Substitutions in a minibinder against a streptococcal SMI1 / KNR4 family protein

Our target is an SMI1 / KNR4 family protein from Streptococcus: MEQDIFGFEFPSFYHQFLLEWDEVDPYEIGDSGICLYAKEDLLERNETYQIEVDEPDFFMIGQEGDLAYFIKKNADDCIYENDLGALGSLEMQKVAATVYDFIDKVLEKRL

The starting minibinder is: SALRELRATLRKILAHFIGIILRLQRKITEYVGAGDKSRLSLKIIRQLKSELPAHKAAKAKTQVRIRAVEALIGN

Predicted structure:
């Protein structure tokens, strides 16, 4: 169960995305350079970037270089964005209503 | 002043990128030194190495921004 492994339940649409993309490789959104992590990588990615220390209410789900994408724990289905260097210093920006809305926006135009 | 507050924020961001870079470099050294050639270990090493250039570029950009703000403050 997600609570036992991750310490919280994933938002509904993100949970659905992980069921649909159950591959070991990250999901690259078109040719954008933005990757959404495979489920098996999530804990290591969040440990590497110390998200629980800097932004304990958020969970990192993807990145493009130094720009990172998050879900908010126990809140909504929205996707949030922040610069990895600015965690704890600048406010998280809501960029999409769901992970699917995020993917669509990236494929059509940059946010 | 607003410029001094911006400089303080940029200094925190710079320190954060320095920490990220050092952490990734340390993790690469530890994974390589362990000698574990499993698929997962090699994937992690490749991923850590691939991410360093972007973080180094972001650190450099932050250093430039700090110097610009310092010039505006008039040291």

Every structure and every effect on binding here is a computational prediction, and none has been measured.

The first candidate gives the binder isoleucine in place of Lys43 and histidine in place of Ala58, both on its second helix. Predicted affinity falls sharply. In the parent sequence, meaning the best design so far, Lys43 forms salt bridges with target Glu40 and Asp41 and a hydrogen bond to the backbone of target Val24, while Ala58 rests against target Asp66. Isoleucine cannot make those bonds, and histidine may be too bulky, but the candidate has no reliable pose to check.

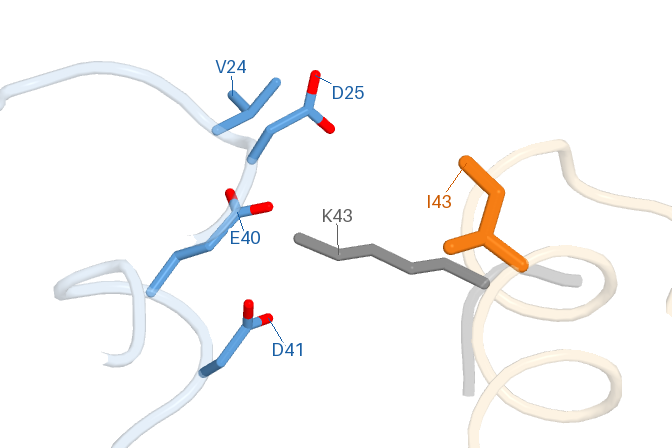
Isoleucine in place of Lys43, overlaid on the parent pose, with the old side chain gray, the new one orange and target Val24, Glu40 and Asp41 blue. Each close-up shows one of several predicted models, with close polar atoms joined by dashes; the text counts only contacts that most of the models share.

We return to the start and put histidine in place of Lys27 and asparagine in place of His55. This is expected to be a much weaker binder. Lys27, on the first helix, normally hydrogen-bonds to target Thr48, and His55 bonds to target Tyr49 while lying against it and Asp66. The new arrangement is uncertain, though both replacements may be too short to reach.

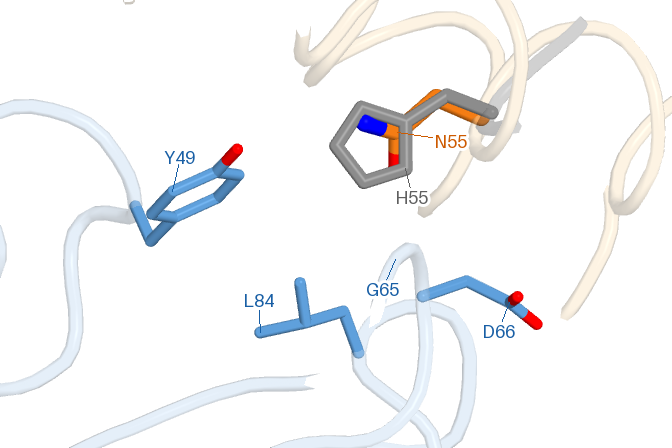
Asparagine in place of His55, overlaid on the parent pose near target Tyr49 and Asp66.

With methionine in place of Ile13 and asparagine in place of Arg23, the modelled interaction gets far weaker. On the parent's first helix, Ile13 covers target Gly85 and Ala86, and Arg23 hydrogen-bonds to target Gln50. No dependable complex emerges, so we can only infer that flexible methionine fits less snugly, or that asparagine lacks arginine's reach.

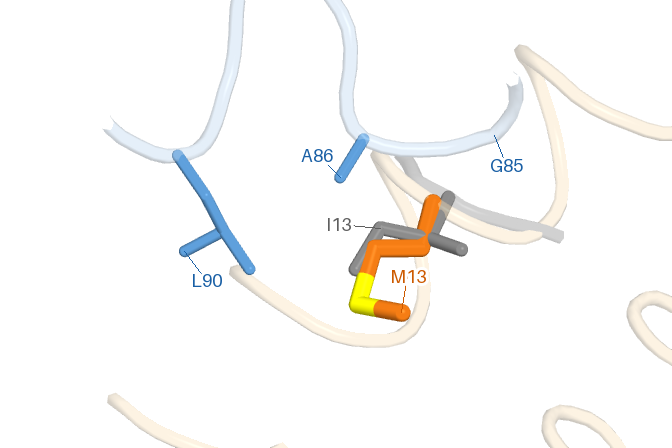
Methionine in place of Ile13, set on the parent pose beside target Gly85, Ala86 and Leu90.

Now take methionine in place of Ile20 and serine in place of Lys27. The pair is predicted to be very harmful. Ile20 provides hydrophobic contact with target Tyr49 and Leu84, which may suit its branched shape, and serine probably cannot span the distance to target Thr48 as lysine does. The candidate's own contacts remain unresolved.

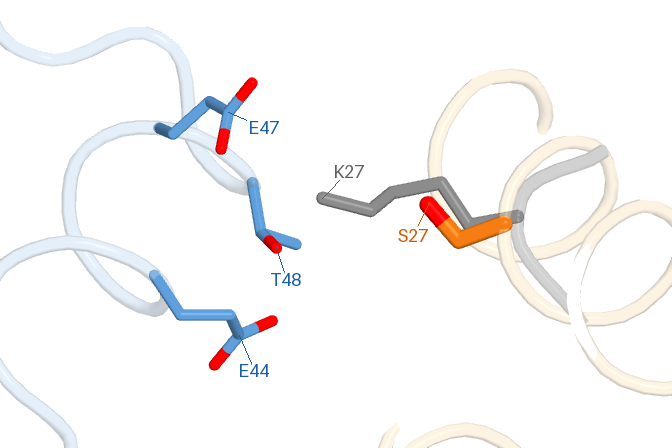
Serine in place of Lys27, shown on the parent pose with target Glu44, Glu47 and Thr48.

Next comes histidine in place of Arg23 with serine in place of Glu51. Predicted affinity decreases steeply. Glu51, on the second helix, makes a salt bridge with target Arg45 and a hydrogen bond with target Tyr49. Small, neutral serine cannot supply that charge pair, and histidine may miss arginine's bond to target Gln50. The binder cannot be placed reliably enough to tell.

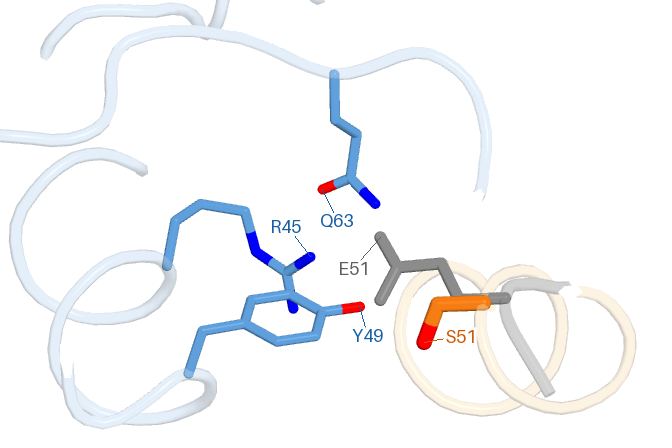
Serine in place of Glu51, overlaid on the parent pose near target Arg45, Tyr49 and Gln63.

What about asparagine in place of Leu40 and tyrosine in place of Glu51? The modelled interaction gets much weaker, and its geometry is unclear. Leu40 only grazes target Glu40 and Asp41, so the more visible cost is trading the partner of target Arg45 for a bulky, neutral ring. Still, we cannot separate the two effects.

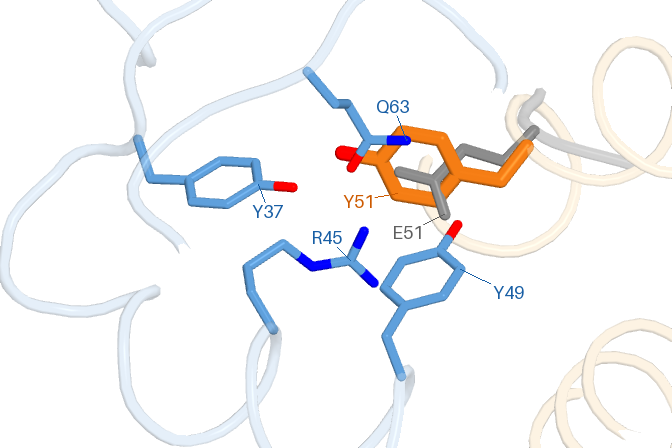
Tyrosine in place of Glu51, set on the parent pose among target Tyr37, Arg45, Tyr49 and Gln63.

Leucine in place of Lys43, together with glutamine in place of Glu51, is predicted to be severely harmful. Each removes a charge that complements the target, one facing its Glu40 and Asp41, the other its Arg45. Glutamine keeps roughly the shape of glutamate, but neither newcomer can form a salt bridge, which may be why no convincing pose appears.

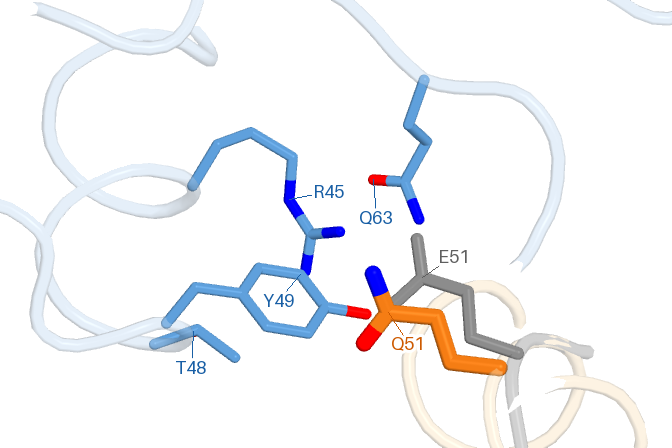
Glutamine in place of Glu51, shown on the parent pose with target Arg45, Tyr49 and Gln63.

Another candidate pairs glutamine in place of Glu51 with histidine in place of Ala54. Again, predicted affinity falls a long way. Ala54 sits against target Gly65, a close approach that may leave little room for a ring. With the pose uncertain, crowding there and the lost charge opposite target Arg45 are both plausible causes.

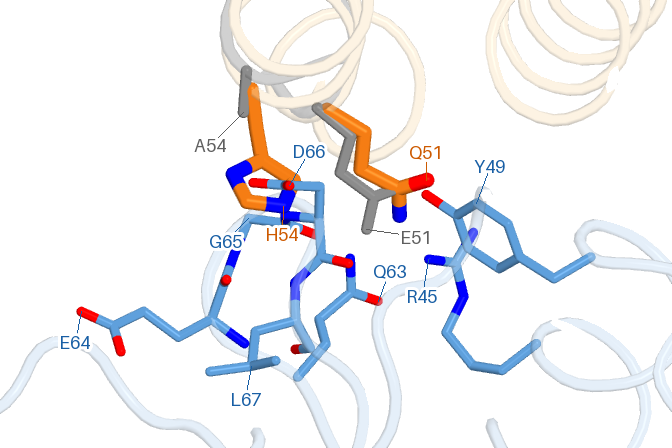
Glutamine in place of Glu51 and histidine in place of Ala54, overlaid on the parent pose near target Arg45, Tyr49, Gly65 and Asp66.

Now take asparagine in place of Leu22 and arginine in place of Lys61. Predicted affinity rises sharply. Binder position 22 has no consistent contact with the target before or after. Lys61 has none either, but Arg61 forms a salt bridge with target Asp66. Arginine's longer reach and broad charged tip offer a likely explanation, although Asn22 may contribute indirectly. Both substitutions go forward in the new parent sequence.

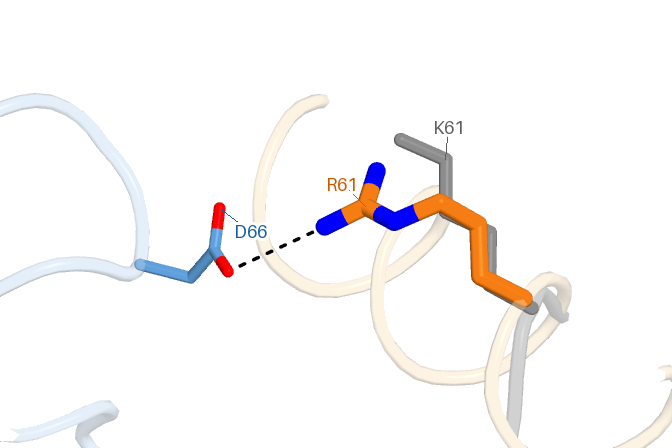
Arginine in place of Lys61, beside target Asp66.

From there, we put histidine in place of Arg23 and tyrosine in place of Arg61. The result is expected to be a far weaker binder. His23 leans on target Thr48, whereas Arg23 lies against target Gln50. Tyr61 finds no lasting partner, so the bridge to target Asp66 disappears, and binder Phe17 also loses target Leu84. Giving up two positive charges probably suits this acidic target poorly.

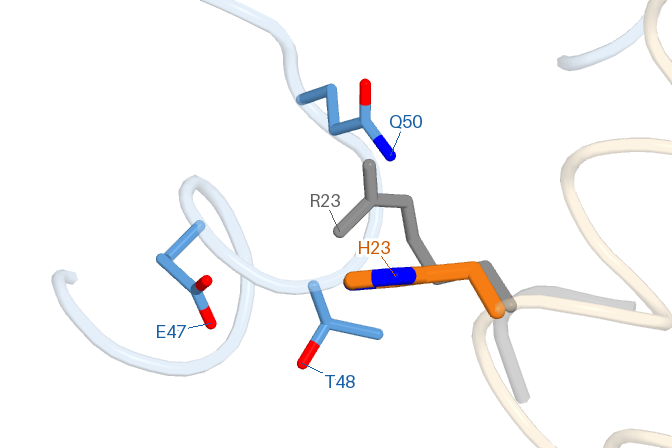
Histidine in place of Arg23, with target Glu47, Thr48 and Gln50.

With alanine in place of Arg39 and tyrosine in place of Arg61, predicted affinity decreases greatly. In the parent sequence, Arg39 touches target Val24 and pairs with target Glu40, while Arg61 pairs with target Asp66. These widely spaced salt bridges may pin down the second helix, and the candidate lacking both has no trustworthy pose.

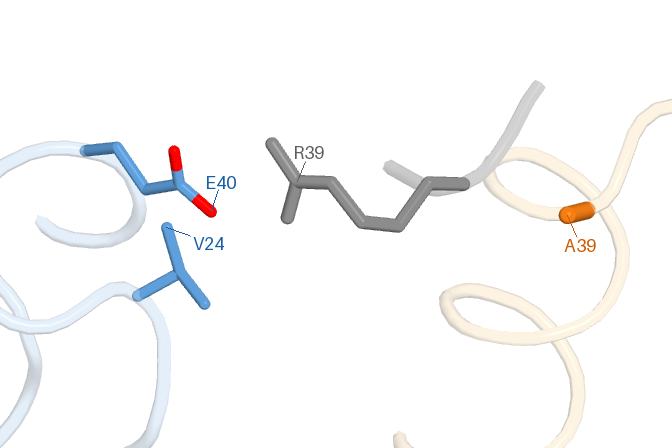
Alanine in place of Arg39, set on the parent pose beside target Val24 and Glu40.

Next is alanine in place of Leu40 with leucine in place of Glu51. The modelled interaction gets weaker. Ala40 gives up only a glancing contact, but Leu51 merely brushes target Arg45, Tyr49 and Gln63, without glutamate's salt bridge or hydrogen bond. Some packing goes too, including that of binder Ile20 on target Leu84. New hydrogen bonds, such as binder Gln47 to target Arg45, may cushion the loss.

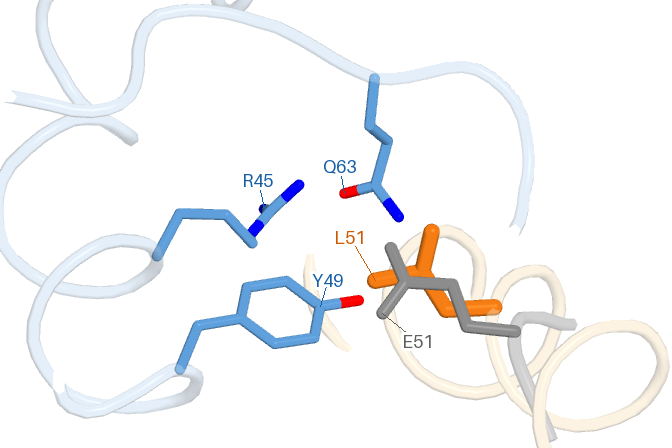
Leucine in place of Glu51, with target Arg45, Tyr49 and Gln63.

Threonine in place of Lys43, combined with arginine in place of Glu51, is predicted to be highly harmful. Threonine has no charge to offer target Glu40 and Asp41, and Arg51 would bring a positive charge toward target Arg45. Repulsion is a reasonable guess, though we have no secure structure to show it.

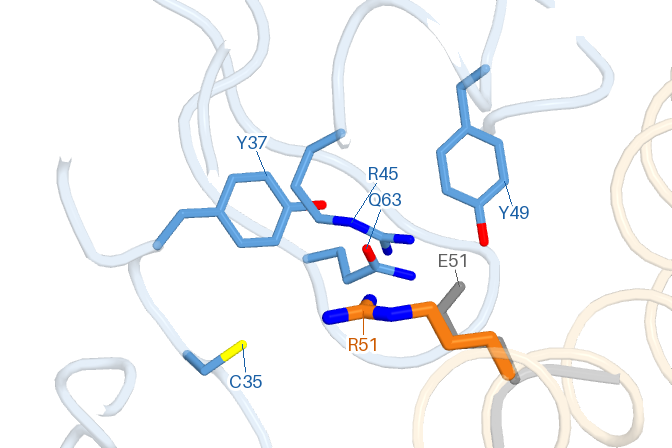
Arginine in place of Glu51, overlaid on the parent pose near target Tyr37, Arg45, Tyr49 and Gln63.

What about glutamate in place of Lys27 and glutamine in place of Arg39? Predicted affinity falls steeply, leaving the binder's position in doubt. In the current parent sequence, Lys27 pairs with target Glu47 and rests on target Thr48. Glutamate would likely turn that attraction into repulsion, while glutamine forfeits the salt bridge to target Glu40.

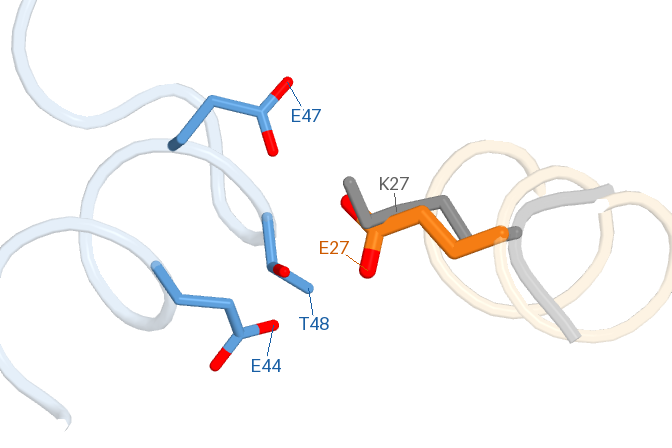
Glutamate in place of Lys27, shown on the parent pose with target Glu44, Glu47 and Thr48.

A candidate with glutamine in place of Ile13 and tryptophan in place of Lys43 is expected to be a much weaker binder. Polar glutamine seems a poor match for target Gly85, Ala86 and Leu90, which isoleucine covers. Tryptophan brings bulk without charge to lysine's site by target Glu40 and Asp41. Neither new residue can be located with confidence.

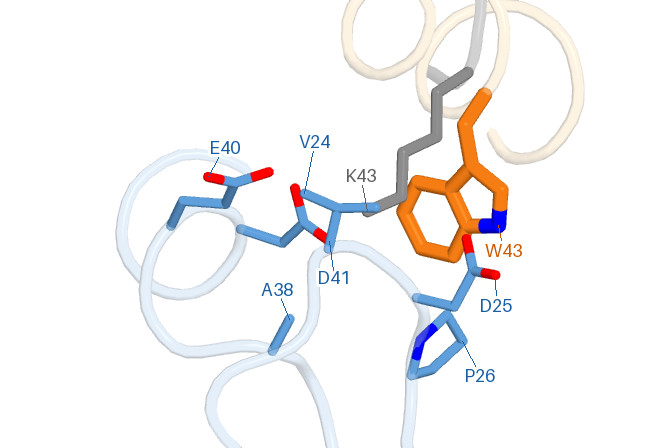
Tryptophan in place of Lys43, near target Val24, Glu40 and Asp41.

Now consider arginine in place of Lys43 and glutamine in place of Glu51. The modelled interaction gets far weaker. Arg43 keeps lysine's bonds to target Val24, Glu40 and Asp41, but Gln51 leaves target Arg45 and Tyr49 to hydrogen-bond with target Gln63. That points toward position 51, yet binder Arg39 also loses its bridge to target Glu40, so we cannot assume Arg43 is harmless.

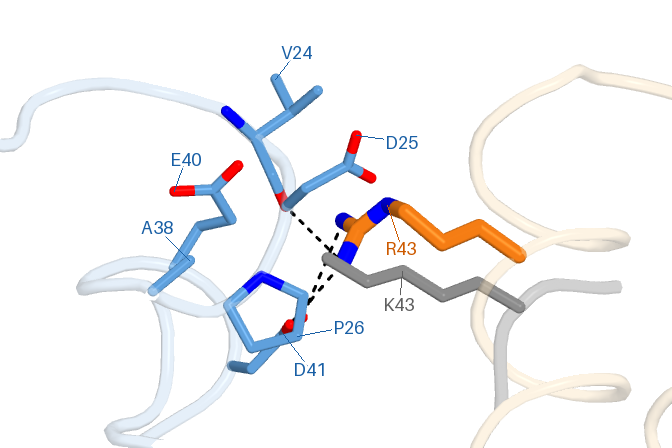
Arginine in place of Lys43, near target Val24, Glu40 and Asp41.

With arginine in place of Leu24 and leucine in place of Lys27, predicted affinity decreases sharply. Leu24 lies against target Tyr49, where a charged group may be unwelcome, and leucine cannot replace lysine's salt bridge to target Glu47. This reasoning rests on the parent, since the candidate has no well-defined pose.

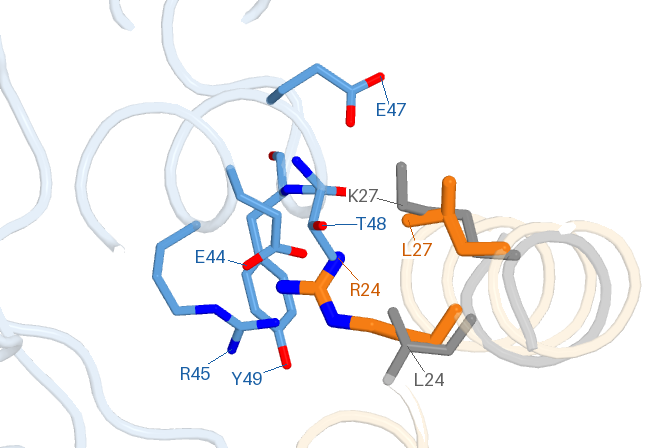
Arginine in place of Leu24 and leucine in place of Lys27, set on the parent pose beside target Glu47, Thr48 and Tyr49.

Then we have threonine in place of Phe17 and aspartate in place of Glu51. Predicted affinity increases. Thr17 just skims target Gly85, where phenylalanine covers target Asp66, Leu84 and Gly85. Asp51 keeps the bonds to target Arg45 and Tyr49 and adds a hydrogen bond to target Gln63. Nearby packing shifts, with binder His55 gaining target Leu84 and binder Leu24 losing target Tyr49. The smaller side chains may let the helices settle better, though neither can take the credit alone. Both join the parent sequence.

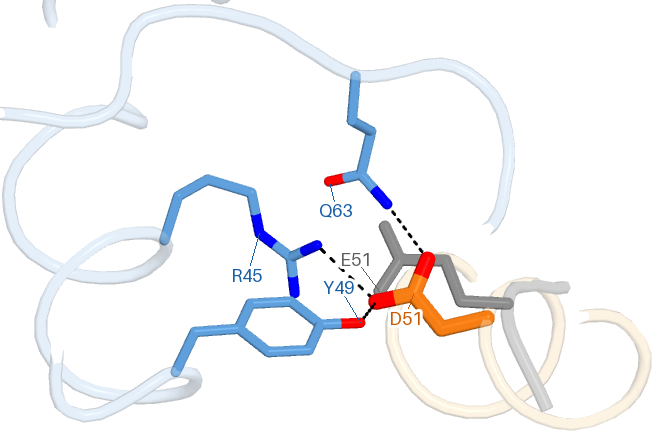
Aspartate in place of Glu51, with target Arg45, Tyr49 and Gln63.

On that background, we put arginine in place of Ile13 and alanine in place of Ile20. The modelled interaction gets weaker. Arg13 exchanges contact with target Ala86 and Leu90 for a salt bridge to target Asp83, while Ala20 no longer reaches target Tyr49 and Leu84. Binder His16 and Arg61 also lose their respective bonds to target Asp54 and Asp66. The new charge pair apparently cannot repay those losses, and the parent sequence stays.

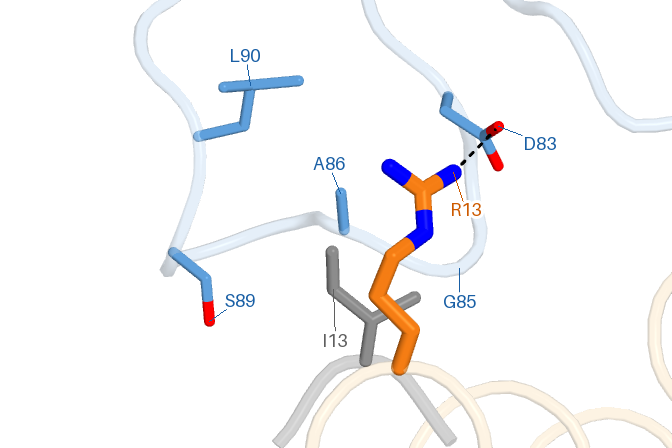
Arginine in place of Ile13, near target Asp83, Ala86 and Leu90.

The best design overall carries Thr17, Asn22, Asp51 and Arg61, and is expected to be a far stronger binder than the start: SALRELRATLRKILAHTIGIINRLQRKITEYVGAGDKSRLSLKIIRQLKSDLPAHKAAKARTQVRIRAVEALIGN

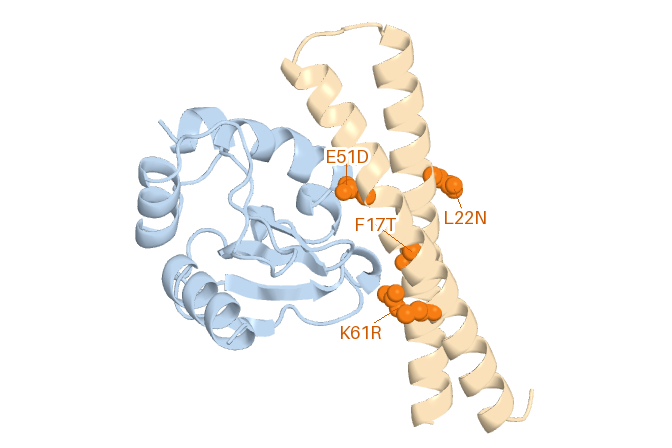
The whole final complex, with the target pale blue, the binder pale orange and the side chains that differ from the start as orange spheres.

So what does this target want? Because the substitutions come in pairs, our reading of each position is an inference. The predictions favor long, positively charged binder side chains opposite the target's acids: Arg23 and Lys27 at its Glu47, Arg39 at its Glu40, Lys43 at its Glu40 and Asp41, and Arg61 at its Asp66. Opposite target Arg45 they favor an acid at binder position 51, with aspartate in the best design.

They also favor branched hydrophobic residues, Ile13 against target Ala86 and Leu90, and Ile20 against target Tyr49 and Leu84. Binder His16 and His55 supply hydrogen bonds to target Asp54 and Tyr49, and a small residue at position 54 fits beside target Gly65. Position 17 need not be aromatic, at least alongside Asp51. What the predictions advise against is neutralizing or reversing the paired charges, stripping away the hydrophobic contacts, and adding bulk where the second helix runs close to the target.